Fitting a small helical binder to an oxidase family protein

How does a small protein hold on to a surface that mixes aromatic rings, polar groups and positively charged arginines? It has to cover the greasy parts while giving partners to the polar ones it takes away from water. That was the problem posed by this site on a pyridoxamine 5'-phosphate oxidase family protein from Actinomycetes. Every structure here was computed, and every effect on binding came from a calculation rather than an experiment.

The target sequence was MLGKRSRFLLENARFVTLATSGPAGIWASTVNYVVLPNPLRLLWYSLKTARHSLNIAAQPYISGSLFLTGLTGSNAPSGIPIDGAQLTGTCHEVSGPEATEHHREYYERNFPDPAIREQWLLPLSDFRDEGPRRFYSLRVNDWWLYDADRWLVDKHDTRVEVPLSTIHI

The starting binder, 80 residues long, was SAFDALSPDQQEAVLIQLFNEAQDAQDPEQKKAAQERFERIFDEAEKGGGDSARFRDLIRDMAQNAALSDFSEKLVKRLQ

Computed backbone of the complex, before any changes:
């Protein structure tokens, strides 16, 4: 149940809002991610000079939040049309041969139709060496879901921690 | 167009990514190029009929919440 809700959120939210930190304080930023399994990771790209990119380079421990609205049927937890998760993890800038693999994984997952993907593909050279962009890989360490059942019973707004081993991507 | 071939979720993600790069770029030449790329794709999004209002609302909200710049002020004005 919680693993299935978690999989649905990860596969459908498309965006995660990151909390990163650096010398100027805490920064919130929203990125378009793809999910990778074993281990559970969120992969996105950004300019390497974006504030969240600089913060991650300075220290890799971050948190994030993601959610969906407009949920119906079996996807609405306890009939509630919203679901959401909070997470923590360690994030690194992708370099070397991993950049080639993650370039393929990012674009194949975001643009499954090869004809469409070809039109939107940024060249691998943008993501390494003198290129302005980098991929970032967030390894999820902890994951919490909204506790809809508790809310319906007594209006407590709490989260339930989900063992990562139960989340199958 | 290449934009029209995308699903609605892909269209939204592309617009957000392009807007973020236009805001995040620090080099003036890269920033100008990123802004022009965003504007070209957003022009296509506005031509797209029924989804046009949704994309205008999204970008207006993002531009209103962005740091003030000639770019964000121009977008807010355009989308009033």
């Amino acid at each position: 149940m919680l693993g299935k809700r978690s999989r649905f959120l990860l596969e459908n939210a498309r965006f995660v809002t990151l909390a990163t930190s650096g010398p100027a304080g805490i920064w919130a930023s929203t990125v378009n991610y793809v999910v990778l399994p074993n281990p559970l990771r969120l992969l996105w790209y950004s300019l390497k000079t974006a504030r969240h990119s600089l913060n991650i380079a300075a220290q890799p421990y971050i948190s994030g939040s993601l959610f969906l609205t407009g949920l119906t049927g079996s996807n609405a937890p306890s009939g509630i049309p919203i679901d959401g998760a909070q997470l923590t993890g360690t994030c690194h800038e992708v370099s070397g041969p991993e950049a080639t693999e993650h370039h393929r994984e990012y674009y194949e997952r975001n643009f499954p139709d090869p004809a469409i993907r070809e039109q939107w593909l940024l060249p691998l050279s943008d993501f390494r060496d003198e290129g302005p962009r980098r991929f970032y890989s967030l390894r999820v360490n902890d994951w919490w879901l909204y506790d809809a059942d508790r809310w319906l019973v007594d209006k407590h707004d709490t989260r339930v921690e989900v063992p990562l081993s139960t989340i199958h991507i | 167009s290449a934009f029209d071939a995308l699903s609605p979720d892909q269209q939204e993600a592309v617009l957000i990514q392009l807007f973020n790069e236009a805001q995040d770029a620090q080099d003036p030449e890269q920033k100008k190029a990123a802004q022009e790329r965003f504007e070209r794709i957003f022009d296509e999004a506005e031509k797209g009929g029924g989804d046009s209002a949704r994309f205008r609302d999204l970008i207006r909200d993002m531009a209103q919440n962005a740091a003030l710049s000639d770019f964000s002020e121009k977008l807010v004005k355009r989308l009033q």

In the starting model, the binder's opening loop lay against the target's Phe111 and Trp120. Its first helix ran from the target's Arg14 past Phe15 and Tyr45 to Arg133. A script chose the swaps, each time altering the best design so far, the current lead.

The first mutant, F3Y+L6F+V14I, was predicted to associate less readily than the starting design. Binder Phe3, Leu6 and Val14 had all rested on target Trp120. Tyr3 found no lasting contact, Phe6 spread to target Arg14 and Phe15, and Ile14 traded Phe111 for Phe15 and Asn32. The whole binder shifted, suggesting that the larger side chains did not fit the original arrangement.

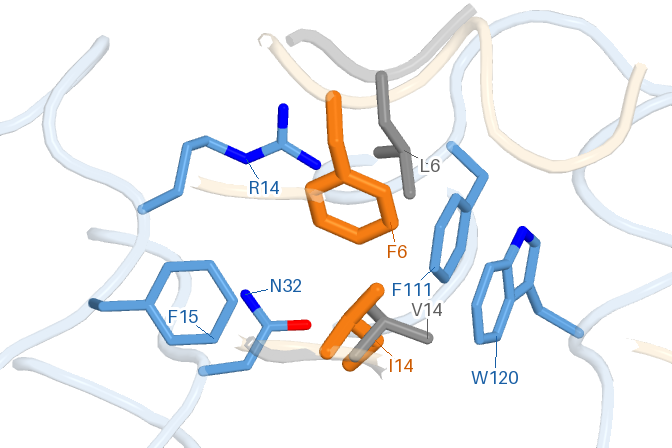
L6F and V14I near target Arg14, Phe15, Asn32, Phe111 and Trp120, with the old binder laid onto the new pose, old side chains gray, new ones orange and target residues blue. These views use one predicted model apiece and draw its polar contacts as dashes; a bond that most other predictions lack is treated as absent in the text.

With A5Q+V14F+Q26R, the binder likely ranked far below the current lead, and it could not be placed reliably. Binder Ala5 had touched target Ile116, Val14 had sat against Phe111 and Trp120, and Gln26 had hydrogen-bonded to the Thr49 backbone. A new ring at position 14 may have crowded that aromatic pair, but any of the swaps could have contributed.

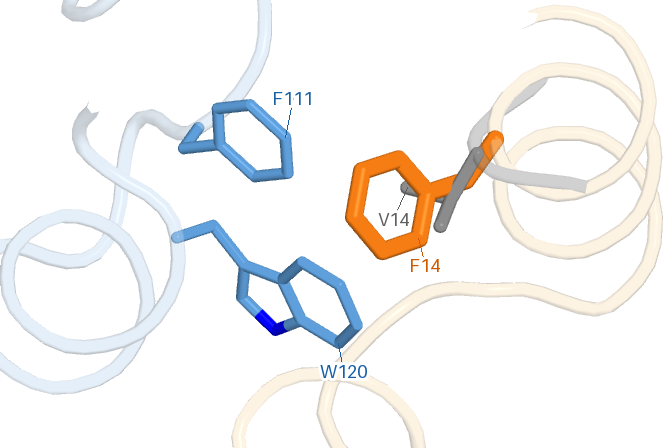
V14F beside target Phe111 and Trp120, with the mutant laid onto the earlier design's pose.

Under F3W+E21D, predicted affinity went down. Binder Trp3 lay on target Trp120, as phenylalanine had. Asp21, one methylene shorter than glutamate, kept the salt bridge to target Arg133 but no longer reached Leu47. The cost could not be assigned to either swap.

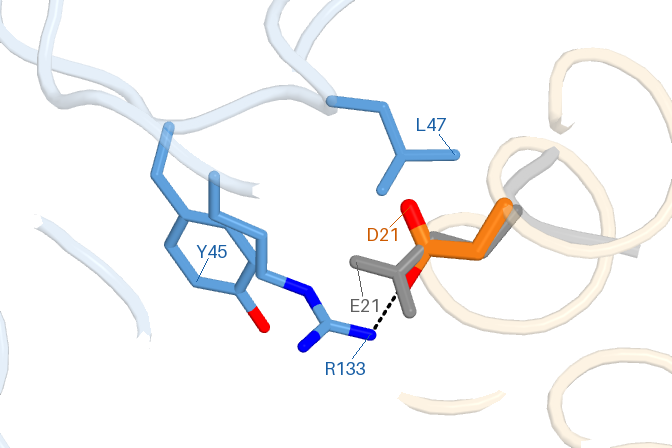
E21D with target Tyr45, Leu47 and Arg133.

D9N+E21D was modelled as associating far less readily, with no dependable pose. Binder Asp9 had formed a salt bridge with target Arg14. Asparagine has nearly the same shape but no charge, so losing that attraction was a plausible cause, although position 21 changed too.

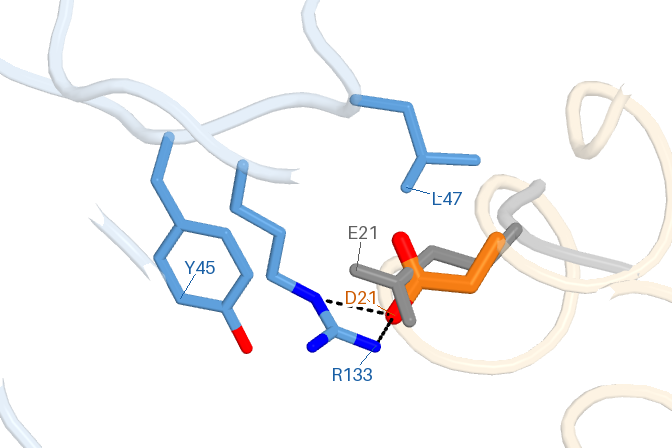
E21D near target Tyr45, Leu47 and Arg133.

L6I+Q26M+I41A likely fell far below the current lead, again without a trustworthy placement. Binder Leu6 had covered target Phe111 and Trp120, and Ile41, in the second helix, had also reached Trp120. The swaps moved the branch point of one and cut back the other, while methionine removed the amide of binder Gln26. Their effects could not be separated.

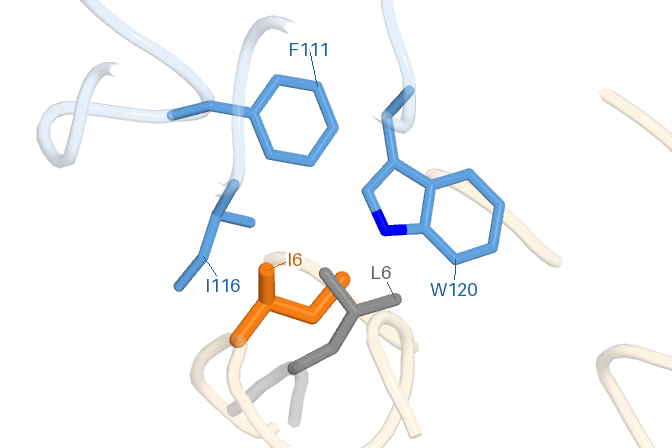
L6I among target Phe111, Ile116 and Trp120.

Under E21P alone, expected affinity dropped sharply, and no reliable complex emerged. Proline removed the charge that had paired with target Arg133. It also lacks the backbone hydrogen a helix needs, so it may have distorted the binder's first helix as well.

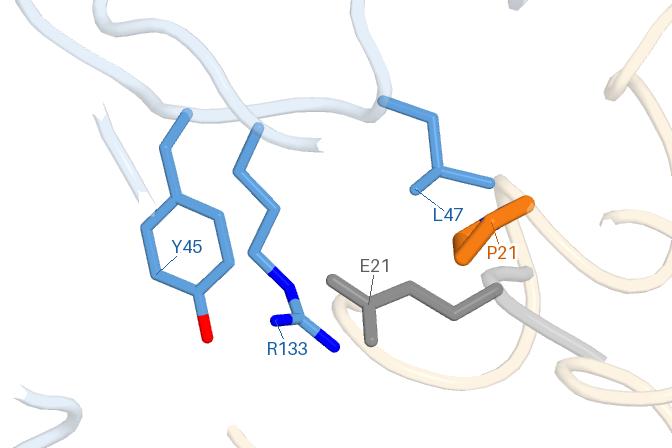
E21P with target Tyr45, Leu47 and Arg133.

The mutant Q10M+V14A+I16T was predicted to associate much less readily. Binder Met10 touched target Asn110 and Phe111 but gave up glutamine's hydrogen bond to the Asn110 backbone. Ala14 kept Trp120 and lost Phe111, while Thr16 stayed on Phe15. The salt bridge from binder Glu12 to target Arg14 also vanished, so polar and greasy contacts appeared to suffer together.

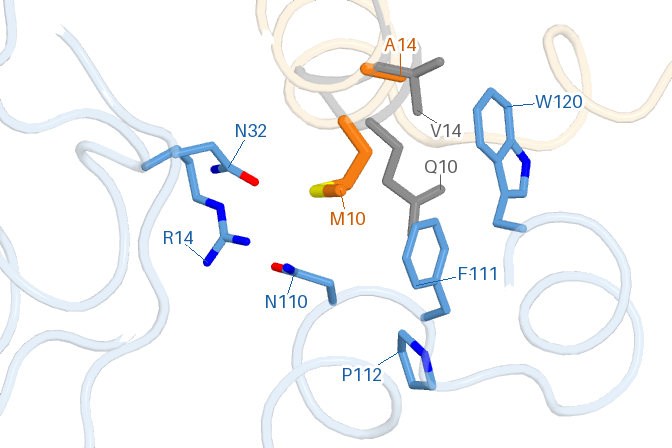
Q10M and V14A amid target Arg14, Asn32, Asn110, Phe111, Pro112 and Trp120.

With A13I, the binder likely ranked above the current lead. Ala13, in the first helix, had only grazed target Phe15 and Asn32, whereas isoleucine settled against Asn32, apparently filling spare room. Binder Gln10 now also touched target Phe111, and Gln17 gained a hydrogen bond to Tyr106. Some outlying contacts went, including the bond from binder Gln26 to target Thr49. This mutant became the current lead.

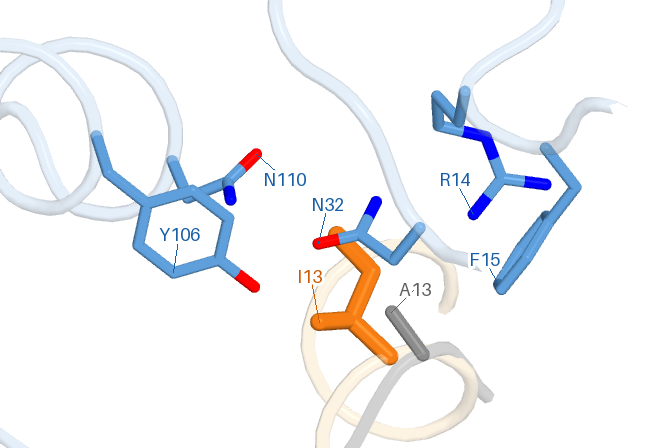
A13I with target Arg14, Phe15, Asn32, Tyr106 and Asn110.

Under F3W+Q10M+E21K, computed affinity fell steeply, and the pose became uncertain. Binder Lys21 brought a positive charge to the position that had faced target Arg133, and Met10 lacked the amide that had bonded to the Asn110 backbone. Either seemed unfavorable, but with position 3 also enlarged, neither could be singled out.

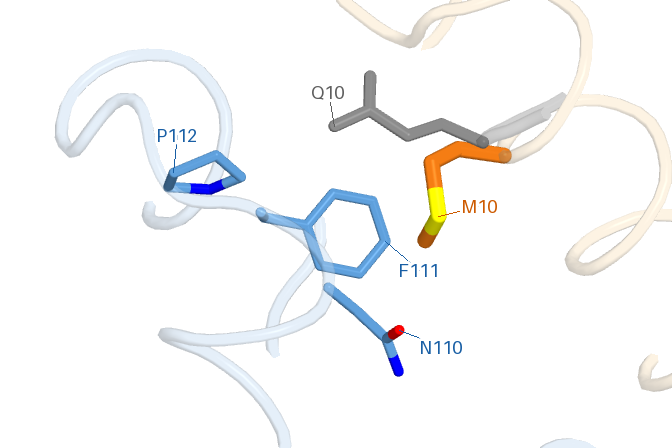
Q10M near target Asn110, Phe111 and Pro112, with the mutant laid onto the earlier design's pose.

A2L+I13A+Q17F was expected to associate far less readily and gave no convincing placement. It undid the gain at binder position 13 and enlarged Ala2, which had sat on target Trp120. It also replaced binder Gln17 with a ring that could not make the same hydrogen bond to target Tyr106.

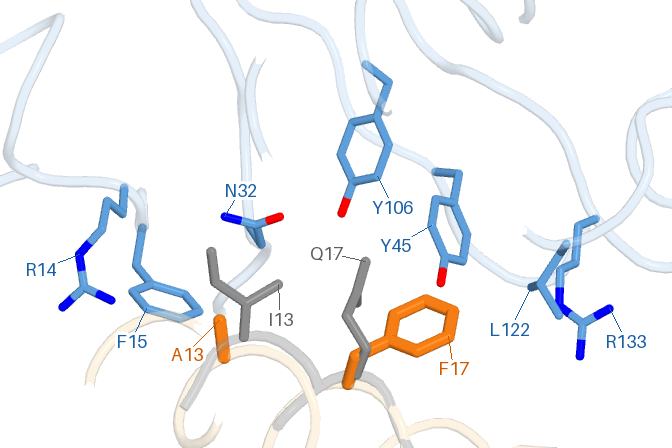
I13A and Q17F near target Arg14, Phe15, Asn32, Tyr45, Tyr106, Leu122 and Arg133, with the mutant laid onto the earlier design's pose.

Q17N+D51N likely ranked above the current lead. Binder Gln17 had leaned on target Tyr45 and hydrogen-bonded to Tyr106. The shorter Asn17 kept both interactions and bonded to Tyr45 too, although binder Ile41 left target Trp120. Binder position 51, in a loop, had no lasting contact before or after. The new bond was the likelier explanation, though untested alone, and both swaps were carried forward.

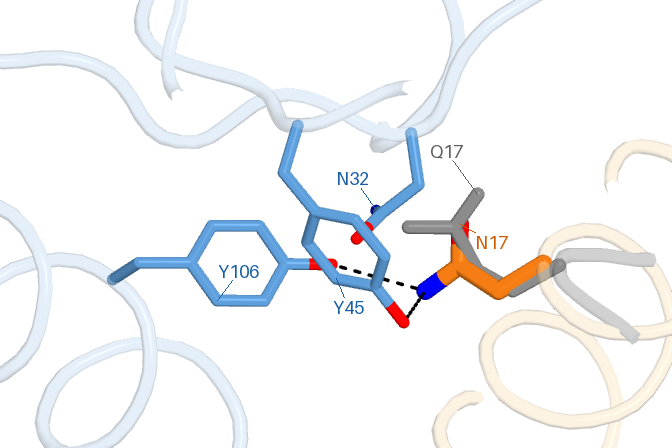
Q17N with target Asn32, Tyr45 and Tyr106.

Under I13A+I16F+E21D, predicted affinity went down a long way. Binder Phe16 extended from target Phe15 to Thr30 and Val31, and Asp21 kept the Arg133 salt bridge while leaving Leu47. Ala13, however, lost Asn110 and only brushed Asn32. Reopening that space probably hurt, given what A13I had done alone.

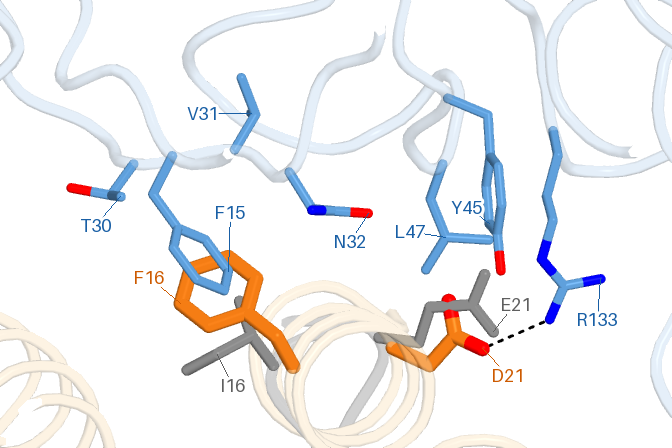
I16F and E21D with target Phe15, Thr30, Val31, Asn32, Tyr45, Leu47 and Arg133.

E12D+Q30E+K47A was modelled as associating less readily. Binder positions 30 and 47, in the second helix, had no stable target contact either way. Binder Asp12 rested on target Phe15 but lost glutamate's salt bridge to Arg14, and binder Asp9 lost its backbone hydrogen bond with that arginine. The shorter acid was the natural suspect.

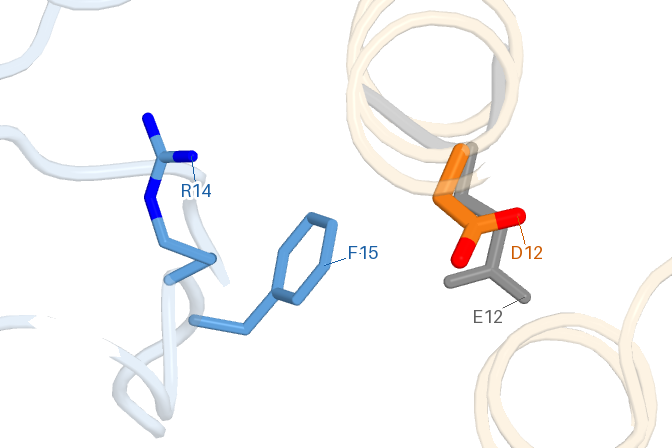
E12D beside target Arg14 and Phe15.

With E21D+Q26K+L68P, the binder likely ranked above the current lead. Asp21 again held target Arg133 without reaching Leu47, and Lys26 lay on Thr49, as glutamine by then did. Pro68, in a loop, made no lasting contact, but its binder neighbor Ala67 now met target Trp27. Binder Arg37 also no longer sat close to target Arg133, perhaps easing repulsion. No single swap could take the credit, and all were kept.

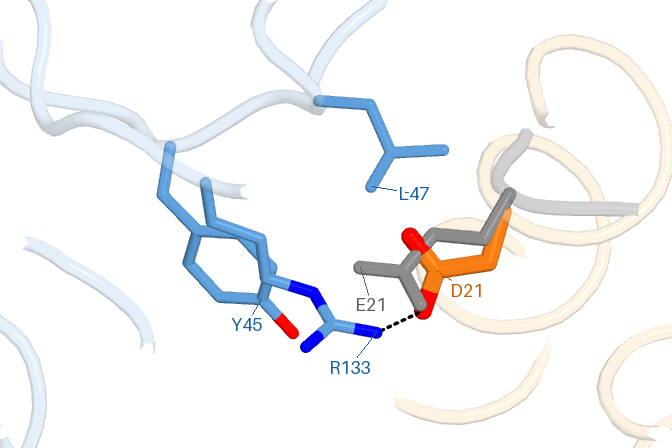
E21D alongside target Tyr45, Leu47 and Arg133.

Under I16L, computed affinity held steady. Binder Leu16 kept isoleucine's contact with target Phe15 and added Thr30 and Val31. The wider footprint brought no evident benefit, so Ile16 stayed.

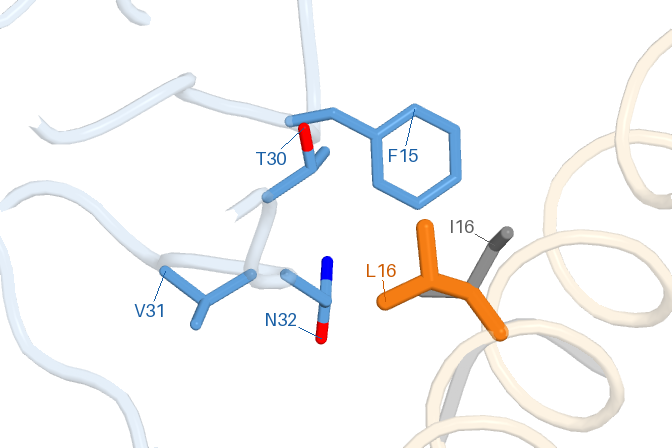
I16L with target Phe15, Thr30, Val31 and Asn32.

E12D on its own was predicted to associate less readily. Binder Asp12 still touched target Phe15, but the salt bridge to Arg14 was gone, as were the backbone hydrogen bonds from binder Asp9 to Arg14 and Ala2 to Trp120. The charge was unchanged, so glutamate's extra reach seemed to be what mattered.

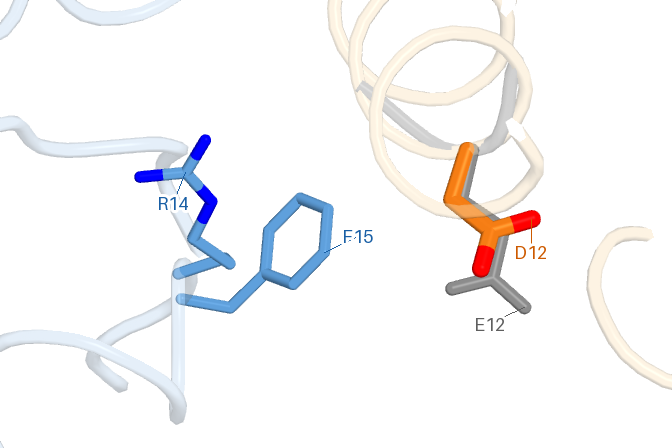
E12D with target Arg14 and Phe15.

E12D+D21E likely ranked below the current lead. Binder Glu21 regained target Leu47 and kept the Arg133 salt bridge, while binder Ile41 returned to Trp120. But Asp12 again failed to pair with target Arg14, and the restored contacts apparently could not compensate.

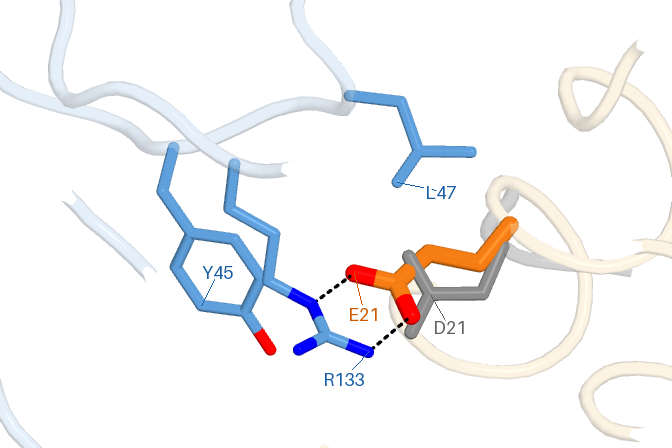
D21E with target Tyr45, Leu47 and Arg133.

Under A34F, expected affinity was about unchanged. Ala34, in the binder's second helix, had made no lasting contact, and phenylalanine reached target Leu47. Covering that leucine seemed to add little, and the swap was not kept.

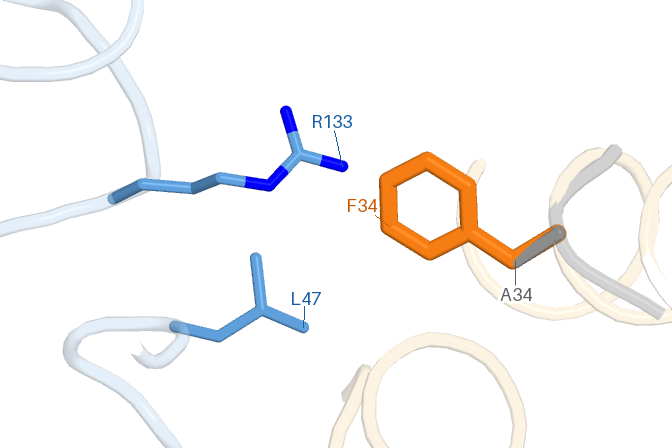
A34F near target Leu47 and Arg133.

The best design overall therefore carried A13I+Q17N+E21D+Q26K+D51N+L68P. It was predicted to bind far better than the starting design, and its interface was modelled with confidence.

Its sequence was SAFDALSPDQQEIVLINLFNDAQDAKDPEQKKAAQERFERIFDEAEKGGGNSARFRDLIRDMAQNAAPSDFSEKLVKRLQ

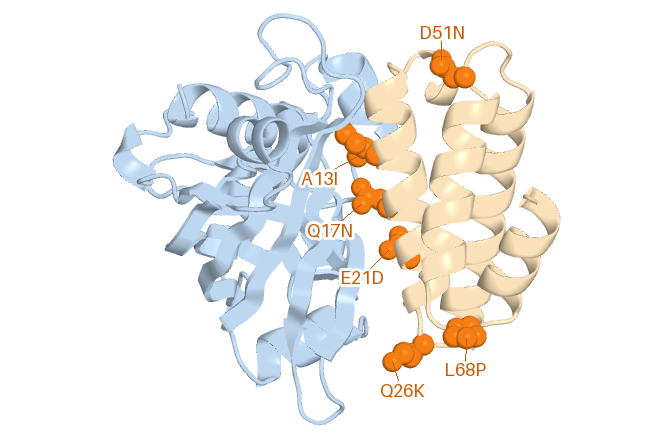
The whole final complex, with the target pale blue, the binder pale orange and side chains that differ from the start as orange spheres.

So what did this target want? The predictions favored a first helix with acids facing both target arginines. At Arg14, that meant binder Asp9 and Glu12, with the full length of glutamate needed at position 12. At Arg133, either aspartate or glutamate at binder position 21 made the salt bridge, and neither was shown to be superior alone.

Between those charges, the predictions favored a branched hydrophobic side chain at binder position 13, against target Asn32 and Asn110, and a short amide at 17, bonding to Tyr45 and Tyr106. Isoleucine or leucine served at binder position 16, over target Phe15. The best design also kept Gln10 bonded to the target's Asn110 backbone, and Phe3, Leu6 and Val14 on the patch formed by Phe111 and Trp120, though these were only ever changed in combination.

The models argued against alanine at binder position 13, aspartate at 12 and proline at 21. Less directly, they discouraged removing the charge at 9, reversing it at 21, or resizing the side chains on the aromatic patch. Extra greasy contact at 16 or 34 brought no predicted gain by itself. What the predictions favored was a snug fit in the middle of the helix, with polar groups of the proper reach around it.